Biochemist: A tryptophan sits in a loop of our target, a GNAT family acetyltransferase from Planococcus, at a site it shares with a leucine and several acidic residues. Facing it is a 70-residue minibinder.

The target sequence is: MLIREAKRDEVHLLKEQRLAAYQAFQEELSPKNWGQLKSNLAANNLQPAVEVFVAEIGWEIVGSVMLFPANSRSYADDKATTKFPEIRLLAVTPEYRSRGVGKALVEHCIDLSKIRKQKSIGLYTGCFMQHAIELYEKMGFQRITSLDFKPLNDEFTVKAFRFDI

The starting binder is: MTPVEKVLAEVFKIFLENLKKLKTKGQVQLWFRRTFFKKISKLPSYDEEEAERKFAKAEQRMIDIVEALN

In silico complex, binder last:
């Protein structure tokens, strides 16, 4: 398994890979929450400082993740900025789950943030994403409940986590 | 035909059978990389430099067809 930066010509592929990875959550979410999630998954991050990493096995891209730098626009409030780098849109191809792909992508982001002398790195995950929550807790991420938010002020909560480097 | 060319011919035949499902550049890219990997990995050996070069050409051909149809 190889972790590398996404190529510019992979933008369309990665939109499809992210959509496929999250498709099962359509059943867990209201139509409005699913619509919002789909919109976020389709977003190409054209901001110069955002990095996209992929996990590759042979010829197939089996996972992807975005790393937002500190002082990026906040996920919870688009008028605020973040205080630390953030992992966003971690997506593992369904057929490759439980093979360490998600862990490898997150570890890459942590290692890169360590090299860059960051004090911490954060992420967000939906409250129904129990396997992802278990992974982050096992990796040593801690809950930051003050950063939790509800995108549509309903039952769906986006949970915030932070890893201290 | 080389082993790589035989795999690509098989993949292209399957591509033509799946044109109803493959509507976008991203769908073609994702589908092709997975399908090619599944087939090429069954070969005992192949020329990797040939595979990289011909993979790129085949992917672009399939993208062009799908974009022309949609």
């Amino acid at each position: 398994m190889l972790i590398r930066e996404a190529k510019r010509d992979e933008v369309h592929l990665l939109k499809e890979q992210r959509l496929a990875a999250y498709q099962a959550f359509q059943e867990e979410l209201s139509p409005k929450n699913w619509g919002q999630l789909k919109s976020n998954l389709a977003a190409n991050n054209l901001q110069p400082a955002v990095e996209v990493f992929v996990a590759e096995i042979g010829w197939e891209i089996v996972g992807s993740v975005m790393l937002f730098p500190a002082n990026s626009r906040s996920y919870a409030d688009d008028k605020a900025t973040t205080k630390f780098p953030e992992i966003r849109l971690l997506a593992v191809t369904p057929e490759y789950r439980s093979r360490g792909v998600g862990k490898a992508l997150v570890e890459h982001c942590i290692d890169l943030s360590k090299i860059r002398k960051q004090k911490s790195i954060g992420l967000y995950t939906g409250c129904f994403m129990q396997h992802a929550i278990e992974l982050y807790e096992k990796m040593g991420f801690q809950r930051i409940t003050s950063l939790d938010f509800k995108p549509l002020n309903d039952e769906f909560t986006v949970k915030a986590f932070r890893f201290d480097i | 035909m080389t082993p790589v060319e035989k795999v690509l011919a098989e993949v292209f035949k399957i591509f033509l059978e799946n044109l109803k499902k493959l509507k976008t550049k991203g769908q073609v890219q994702l589908w092709f990389r997975r399908t090619f990997f599944k087939k090429i990995s069954k070969l005992p050996s192949y020329d990797e430099e040939e595979a990289e070069r011909k993979f790129a050409k085949a992917e672009q051909r399939m993208i062009d067809i799908v974009e022309a149809l949609n």

Structural biologist: That tryptophan is the target's W59. All the structures and binding outcomes here are computed predictions, not measurements.

Biochemist: The first trial makes L30F and R34Q in binder helix 2. L30 rests against target L13, E16 and Q17, while R34 forms salt bridges with target E60 and E95. How do these substitutions alter recognition?

Structural biologist: Predicted recognition worsens sharply, and no reliable binding arrangement emerges. Glutamine lacks the charge for those bridges, and phenylalanine may crowd the target helix; either could be responsible.

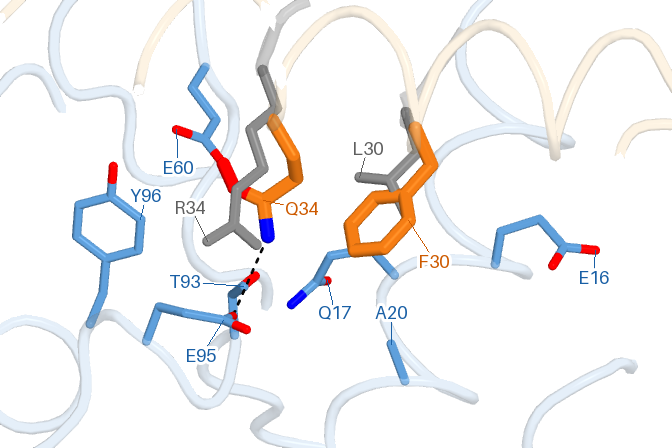
L30F and R34Q near target E16, Q17, E60 and E95, with old side chains gray, new ones orange and target residues blue. The close-ups each come from a single predicted structure, whose polar contacts are dashed; the text counts only contacts that most of the models share.

Biochemist: Back on the starting binder, G26 grazes target H12, L13 and E16. Binder R33 bridges to target E10 and touches L13, close to the like-charged R4. Do G26H and R33W make the binder less effective?

Structural biologist: Yes, far less effective in the prediction, with its placement uncertain. Both add bulk where room may be limited, and tryptophan cannot replace the salt bridge.

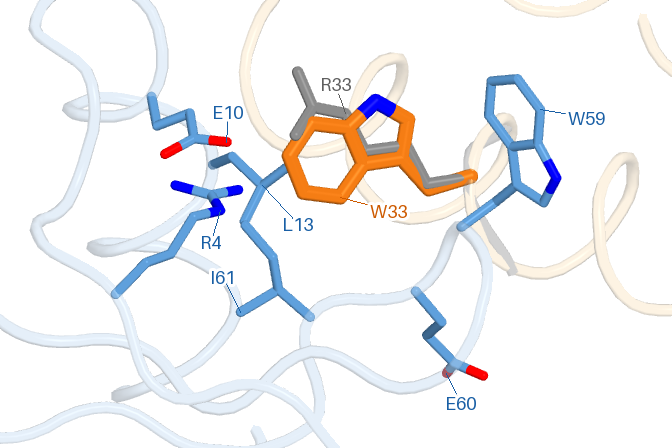
R33W overlaid on the earlier pose, near target R4, E10 and L13.

Biochemist: Binder V11, in helix 1, has no steady target contact. Binder Q29 lies against target L13 and hydrogen-bonds to the backbone of D9 and L13. What happens with V11I and Q29R?

Structural biologist: Predicted binding gets much weaker than the start's, leaving no dependable contacts to read. Arginine is perhaps too long to meet the backbone as glutamine does, though V11I could also contribute.

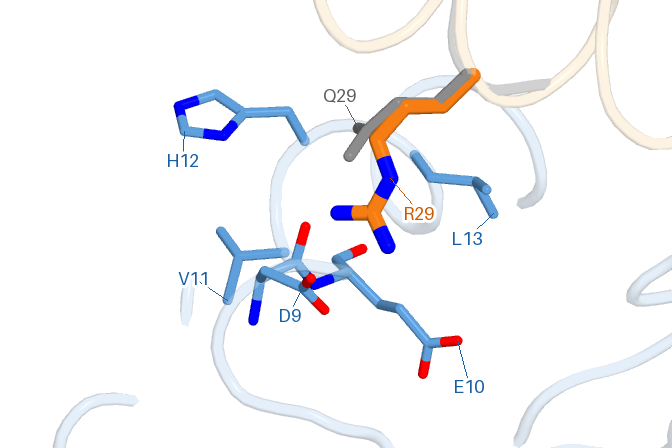
Q29R placed on the earlier pose, beside target D9, H12 and L13.

Biochemist: L30V and R34K are conservative changes to the leucine on target L13 and the arginine between target E60 and E95. How do they affect recognition?

Structural biologist: It is predicted to worsen greatly, and the complex is poorly defined. Hydrophobicity and charge are both retained, so the shorter reach of one or both side chains may be the problem.

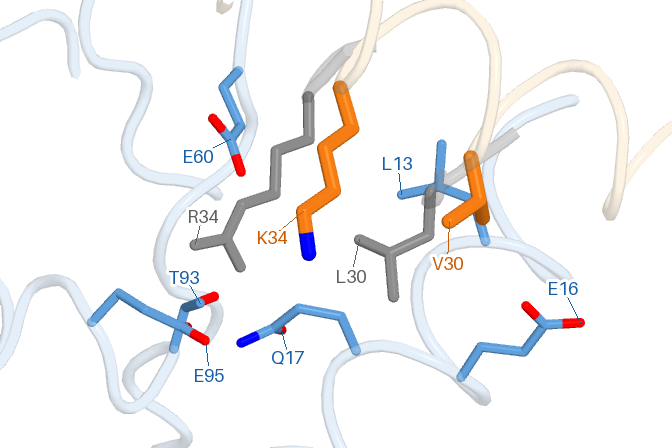
L30V and R34K with target L13, E16, Q17, E60 and E95.

Biochemist: R34P replaces that same bridging arginine, and E52Q changes a helix 3 residue touching target W59. Is this binder less effective than the start?

Structural biologist: Yes, it is expected to be much less effective, with no clear docking position. Proline removes the charge and probably distorts helix 2, since it cannot donate a backbone hydrogen bond. The effect of E52Q cannot be separated out.

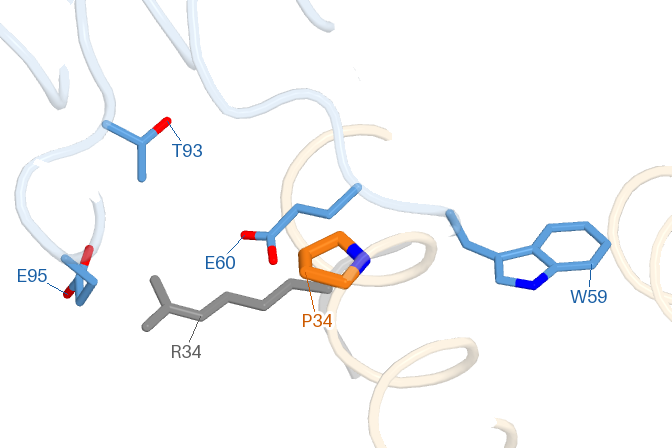
R34P superimposed on the earlier pose, near target E60 and E95.

Biochemist: In binder helix 2, F37 covers target I57, G58 and W59, while S41 makes no consistent contact. What happens if we go with F37N and S41K?

Structural biologist: Computed binding gets weaker, so the start remains the best design so far. Without a trustworthy pose, the contacts cannot tell us which substitution is responsible, or why.

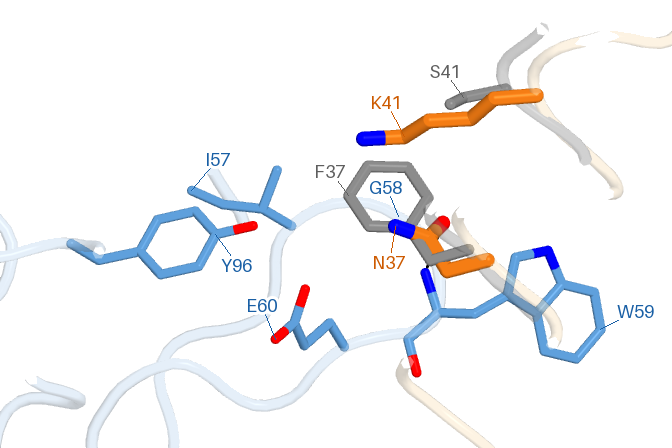
F37N and S41K with target I57, G58, W59 and E60.

Biochemist: Next, Q29R replaces the glutamine bonded to the target backbone, and F55Y changes a helix 3 ring lying against target W59. How does recognition change?

Structural biologist: Modelled recognition is far worse, and the binder's position is unresolved. A second loss involving Q29R casts suspicion on arginine, although tyrosine's added hydroxyl may also fit poorly.

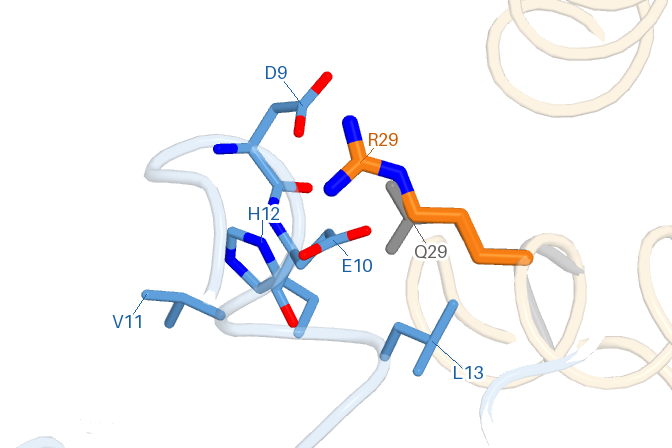
Q29R laid onto the earlier pose, alongside target D9 through L13.

Biochemist: Binder Q29 and L30 both touch target L13. Do Q29E and L30F render the binder less effective?

Structural biologist: Yes, it is predicted to be less effective than the start, with no convincing fit. Glutamate keeps glutamine's shape but cannot donate side-chain hydrogen bonds, and target D9 and E10 may repel it. The larger ring at binder position 30 could add to the cost.

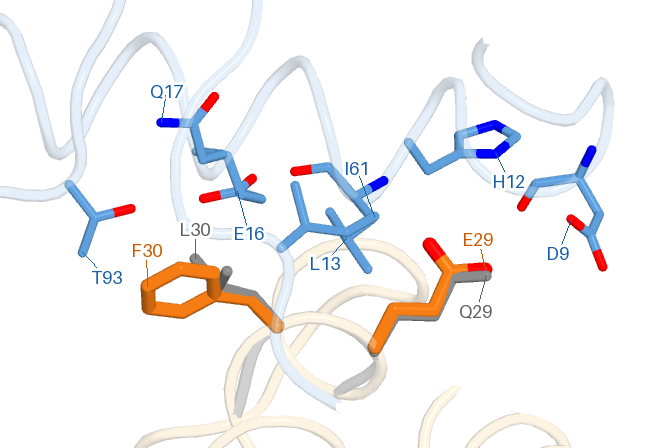
Q29E and L30F overlaid on the earlier pose, near target D9, L13, E16 and Q17.

Biochemist: Binder K25, early in helix 2, leans on target H12, and binder R33 pairs with target E10. What happens with K25H and R33I?

Structural biologist: Predicted binding falls steeply, and the new contacts are uncertain. Both substitutions give up positive charge beside an acidic surface, which plausibly reduces attraction.

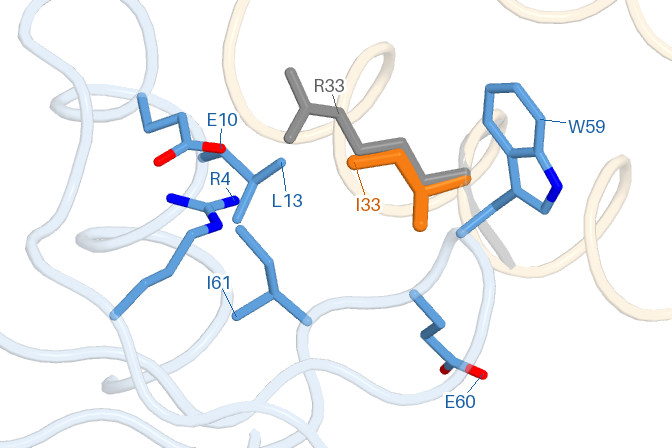
R33I placed on the earlier pose, near target R4, E10 and L13.

Biochemist: K25S shortens that lysine beside target H12, and A51V enlarges a helix 3 alanine touching target W59. How do they alter recognition?

Structural biologist: It worsens greatly in the prediction, which offers no settled arrangement. Serine may fall short of the histidine, or branched valine may crowd the tryptophan.

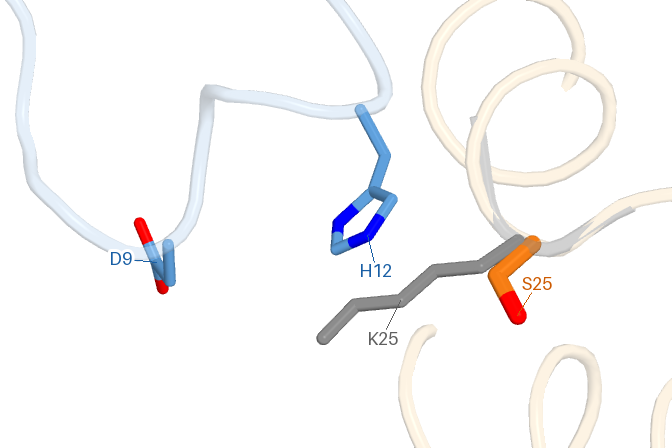
K25S superimposed on the earlier pose, with target D9 and H12.

Biochemist: Binder T24, in a loop, just brushes target E16, while binder F55 meets target W59. Do T24S and F55H make the starting binder less effective?

Structural biologist: Yes, far less effective as computed, with no secure placement. The smaller, more polar histidine may cover tryptophan less well, though the loop change could matter too.

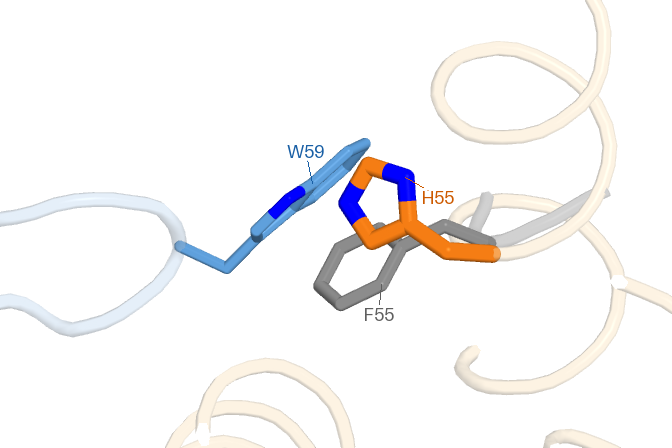
F55H laid onto the earlier pose, beside target W59.

Biochemist: Binder K20, in helix 1, has no regular target contact, and binder E52 touches target W59. What happens with K20P and E52K?

Structural biologist: Predicted binding improves greatly, making this the best design so far, and both substitutions carry forward. K52 still touches target W59, and P20 gains no steady contact. Lysine can lay its hydrocarbon stretch against the ring, and its charge probably suits this acidic site better. Proline might also reshape the binder, so neither earns sole credit.

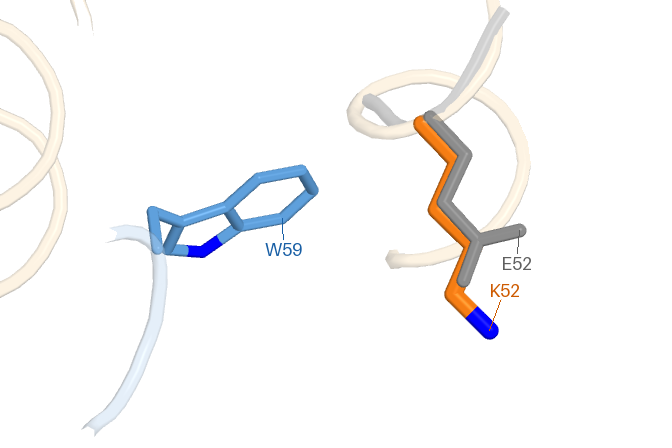
E52K beside target W59.

Biochemist: In that design, R33 still bridges to target E10 and touches L13, and binder F55 still meets target W59. How do R33Y and F55E alter recognition?

Structural biologist: Predicted recognition becomes much worse, with no credible pose. Losing a salt bridge and exchanging an aromatic ring for an acid could each hurt here.

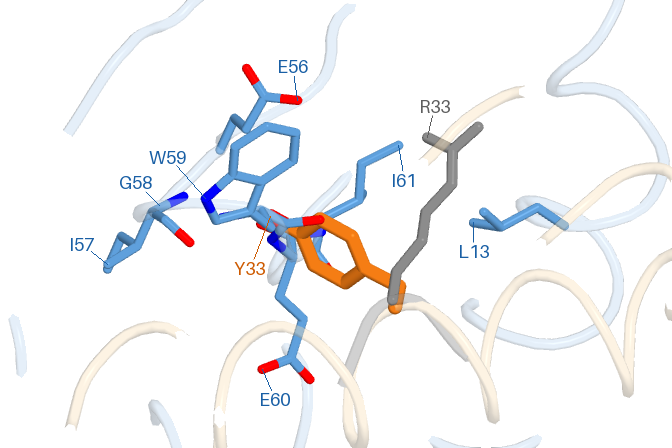
R33Y overlaid on the earlier pose, near target L13, W59, E60 and I61.

Biochemist: In the best design so far, F37 lies across target I57, G58, W59 and E60, while binder R61, in helix 3, lacks a steady contact. Do F37N and R61F render it less effective?

Structural biologist: No, it is predicted to be far more effective, and both carry forward. N37 gives up target I57 but keeps the other contacts and hydrogen-bonds to the backbone of W59. Binder I40 and Y46 now also nestle against that tryptophan, while F61 makes no consistent target contact.

Asparagine may let the target loop seat more closely. Yet F37N lost ground alongside S41K, so either that partner masked a benefit, or this gain depends on R61F or the substitutions already adopted.

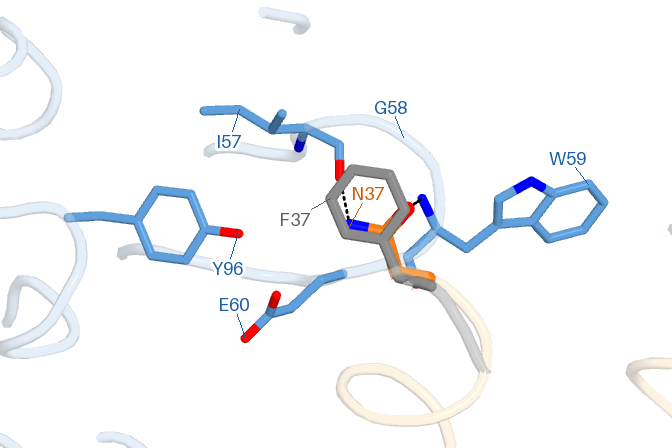
F37N with target I57, G58, W59 and E60.

Biochemist: Binder Y46, in a loop, now both touches and hydrogen-bonds to target W59, and binder K25 remains against target H12. What happens with K25M and Y46R?

Structural biologist: Modelled binding gets much weaker than in the best design so far. M25 still reaches the histidine, but R46 has no stable target contact. Losing tyrosine's ring and hydrogen bond is a likely cause, though losing lysine's charge may contribute.

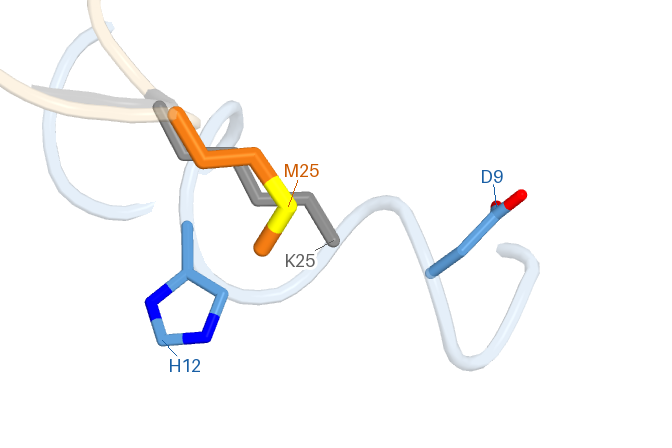
K25M near target D9 and H12.

Biochemist: In binder helix 2, Q27 rests on target E16, and I40 on target W59. How do Q27H and I40L alter recognition?

Structural biologist: Computed recognition worsens sharply. Both new residues keep those partners, but binder Y46 no longer lies snugly against the tryptophan. Leucine's different branching may disturb that cluster, although the contacts only partly explain so large a loss.

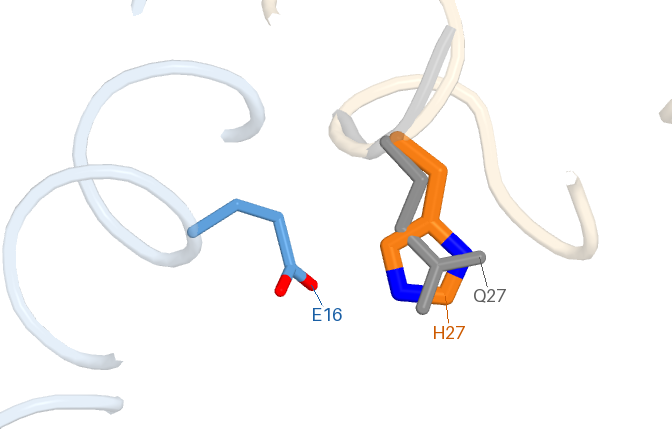
Q27H beside target E16.

Biochemist: Binder G26 skims target H12, L13 and E16, and binder N37 bonds to the backbone of target W59. Do G26N and N37S make the best design so far less effective?

Structural biologist: Yes, much less effective by prediction, and its docking is unclear. Serine may be too short for that bond, while a side chain at position 26 may obstruct the target helix.

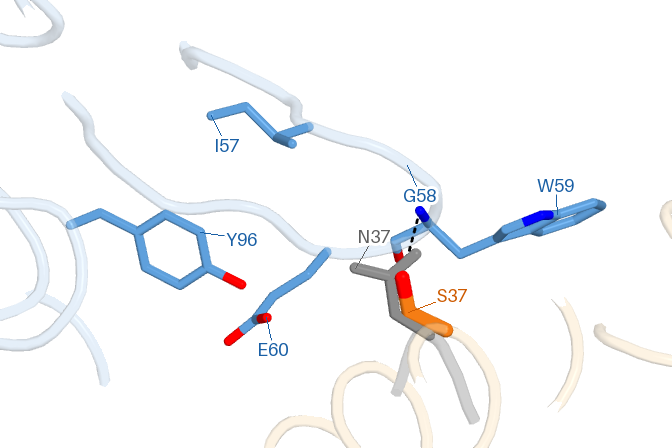
N37S with target G58, W59 and E60.

Biochemist: Binder N37 and A51 both touch target W59. What happens if we go with N37L and A51V?

Structural biologist: Binding is expected to weaken greatly, with no reliable geometry, so neither is kept. Leucine's side chain cannot hydrogen-bond, and valine again may take up room the tryptophan needs.

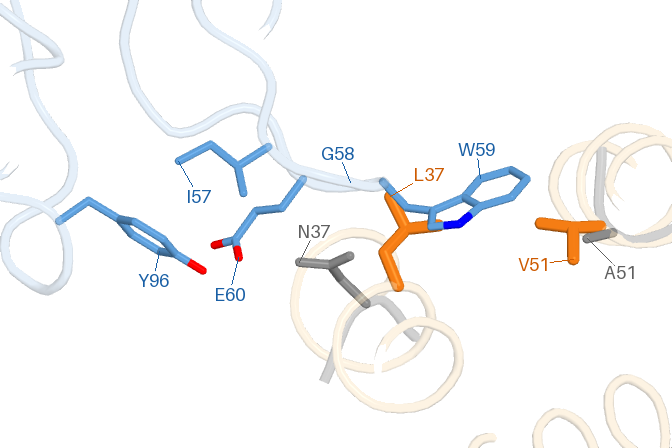
N37L and A51V placed on the earlier pose, near target G58, W59 and E60.

Biochemist: Which design ranks best overall?

Structural biologist: The one carrying K20P, F37N, E52K and R61F. Its predicted binding is far better than the start's, and its interface is modelled with confidence.

Its sequence is: MTPVEKVLAEVFKIFLENLPKLKTKGQVQLWFRRTFNKKISKLPSYDEEEAKRKFAKAEQFMIDIVEALN

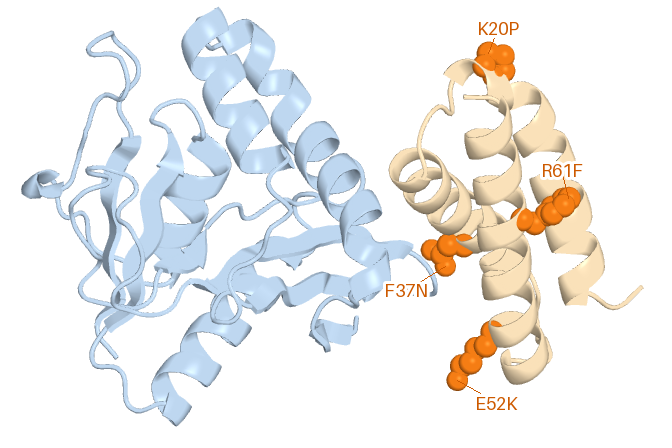
The whole final complex, with the target pale blue, the binder pale orange and the side chains changed by K20P, F37N, E52K and R61F as orange spheres.

Biochemist: So what does this target want from a binder?

Structural biologist: The predictions favor surrounding target W59 with binder aromatics F36, Y46 and F55, aliphatic I40, a small A51 and the long chain of K52. Binder N37 and Y46 add hydrogen bonds to it.

Against the target helix, they favor a tiny G26, an amide at Q29 to bond with the backbone, and L30 to cover target L13, flanked by binder K25 and Q27. The acidic patches appear to suit arginines, with binder R33 meeting target E10, and binder R34 meeting target E60 and E95.

They argue against replacing those arginines, adding acids at the interface, putting proline in the middle of helix 2, enlarging positions 26 or 51, resizing L30, or disturbing I40, Y46 and F55. Because every trial pairs two substitutions, each preference at a single position remains an inference.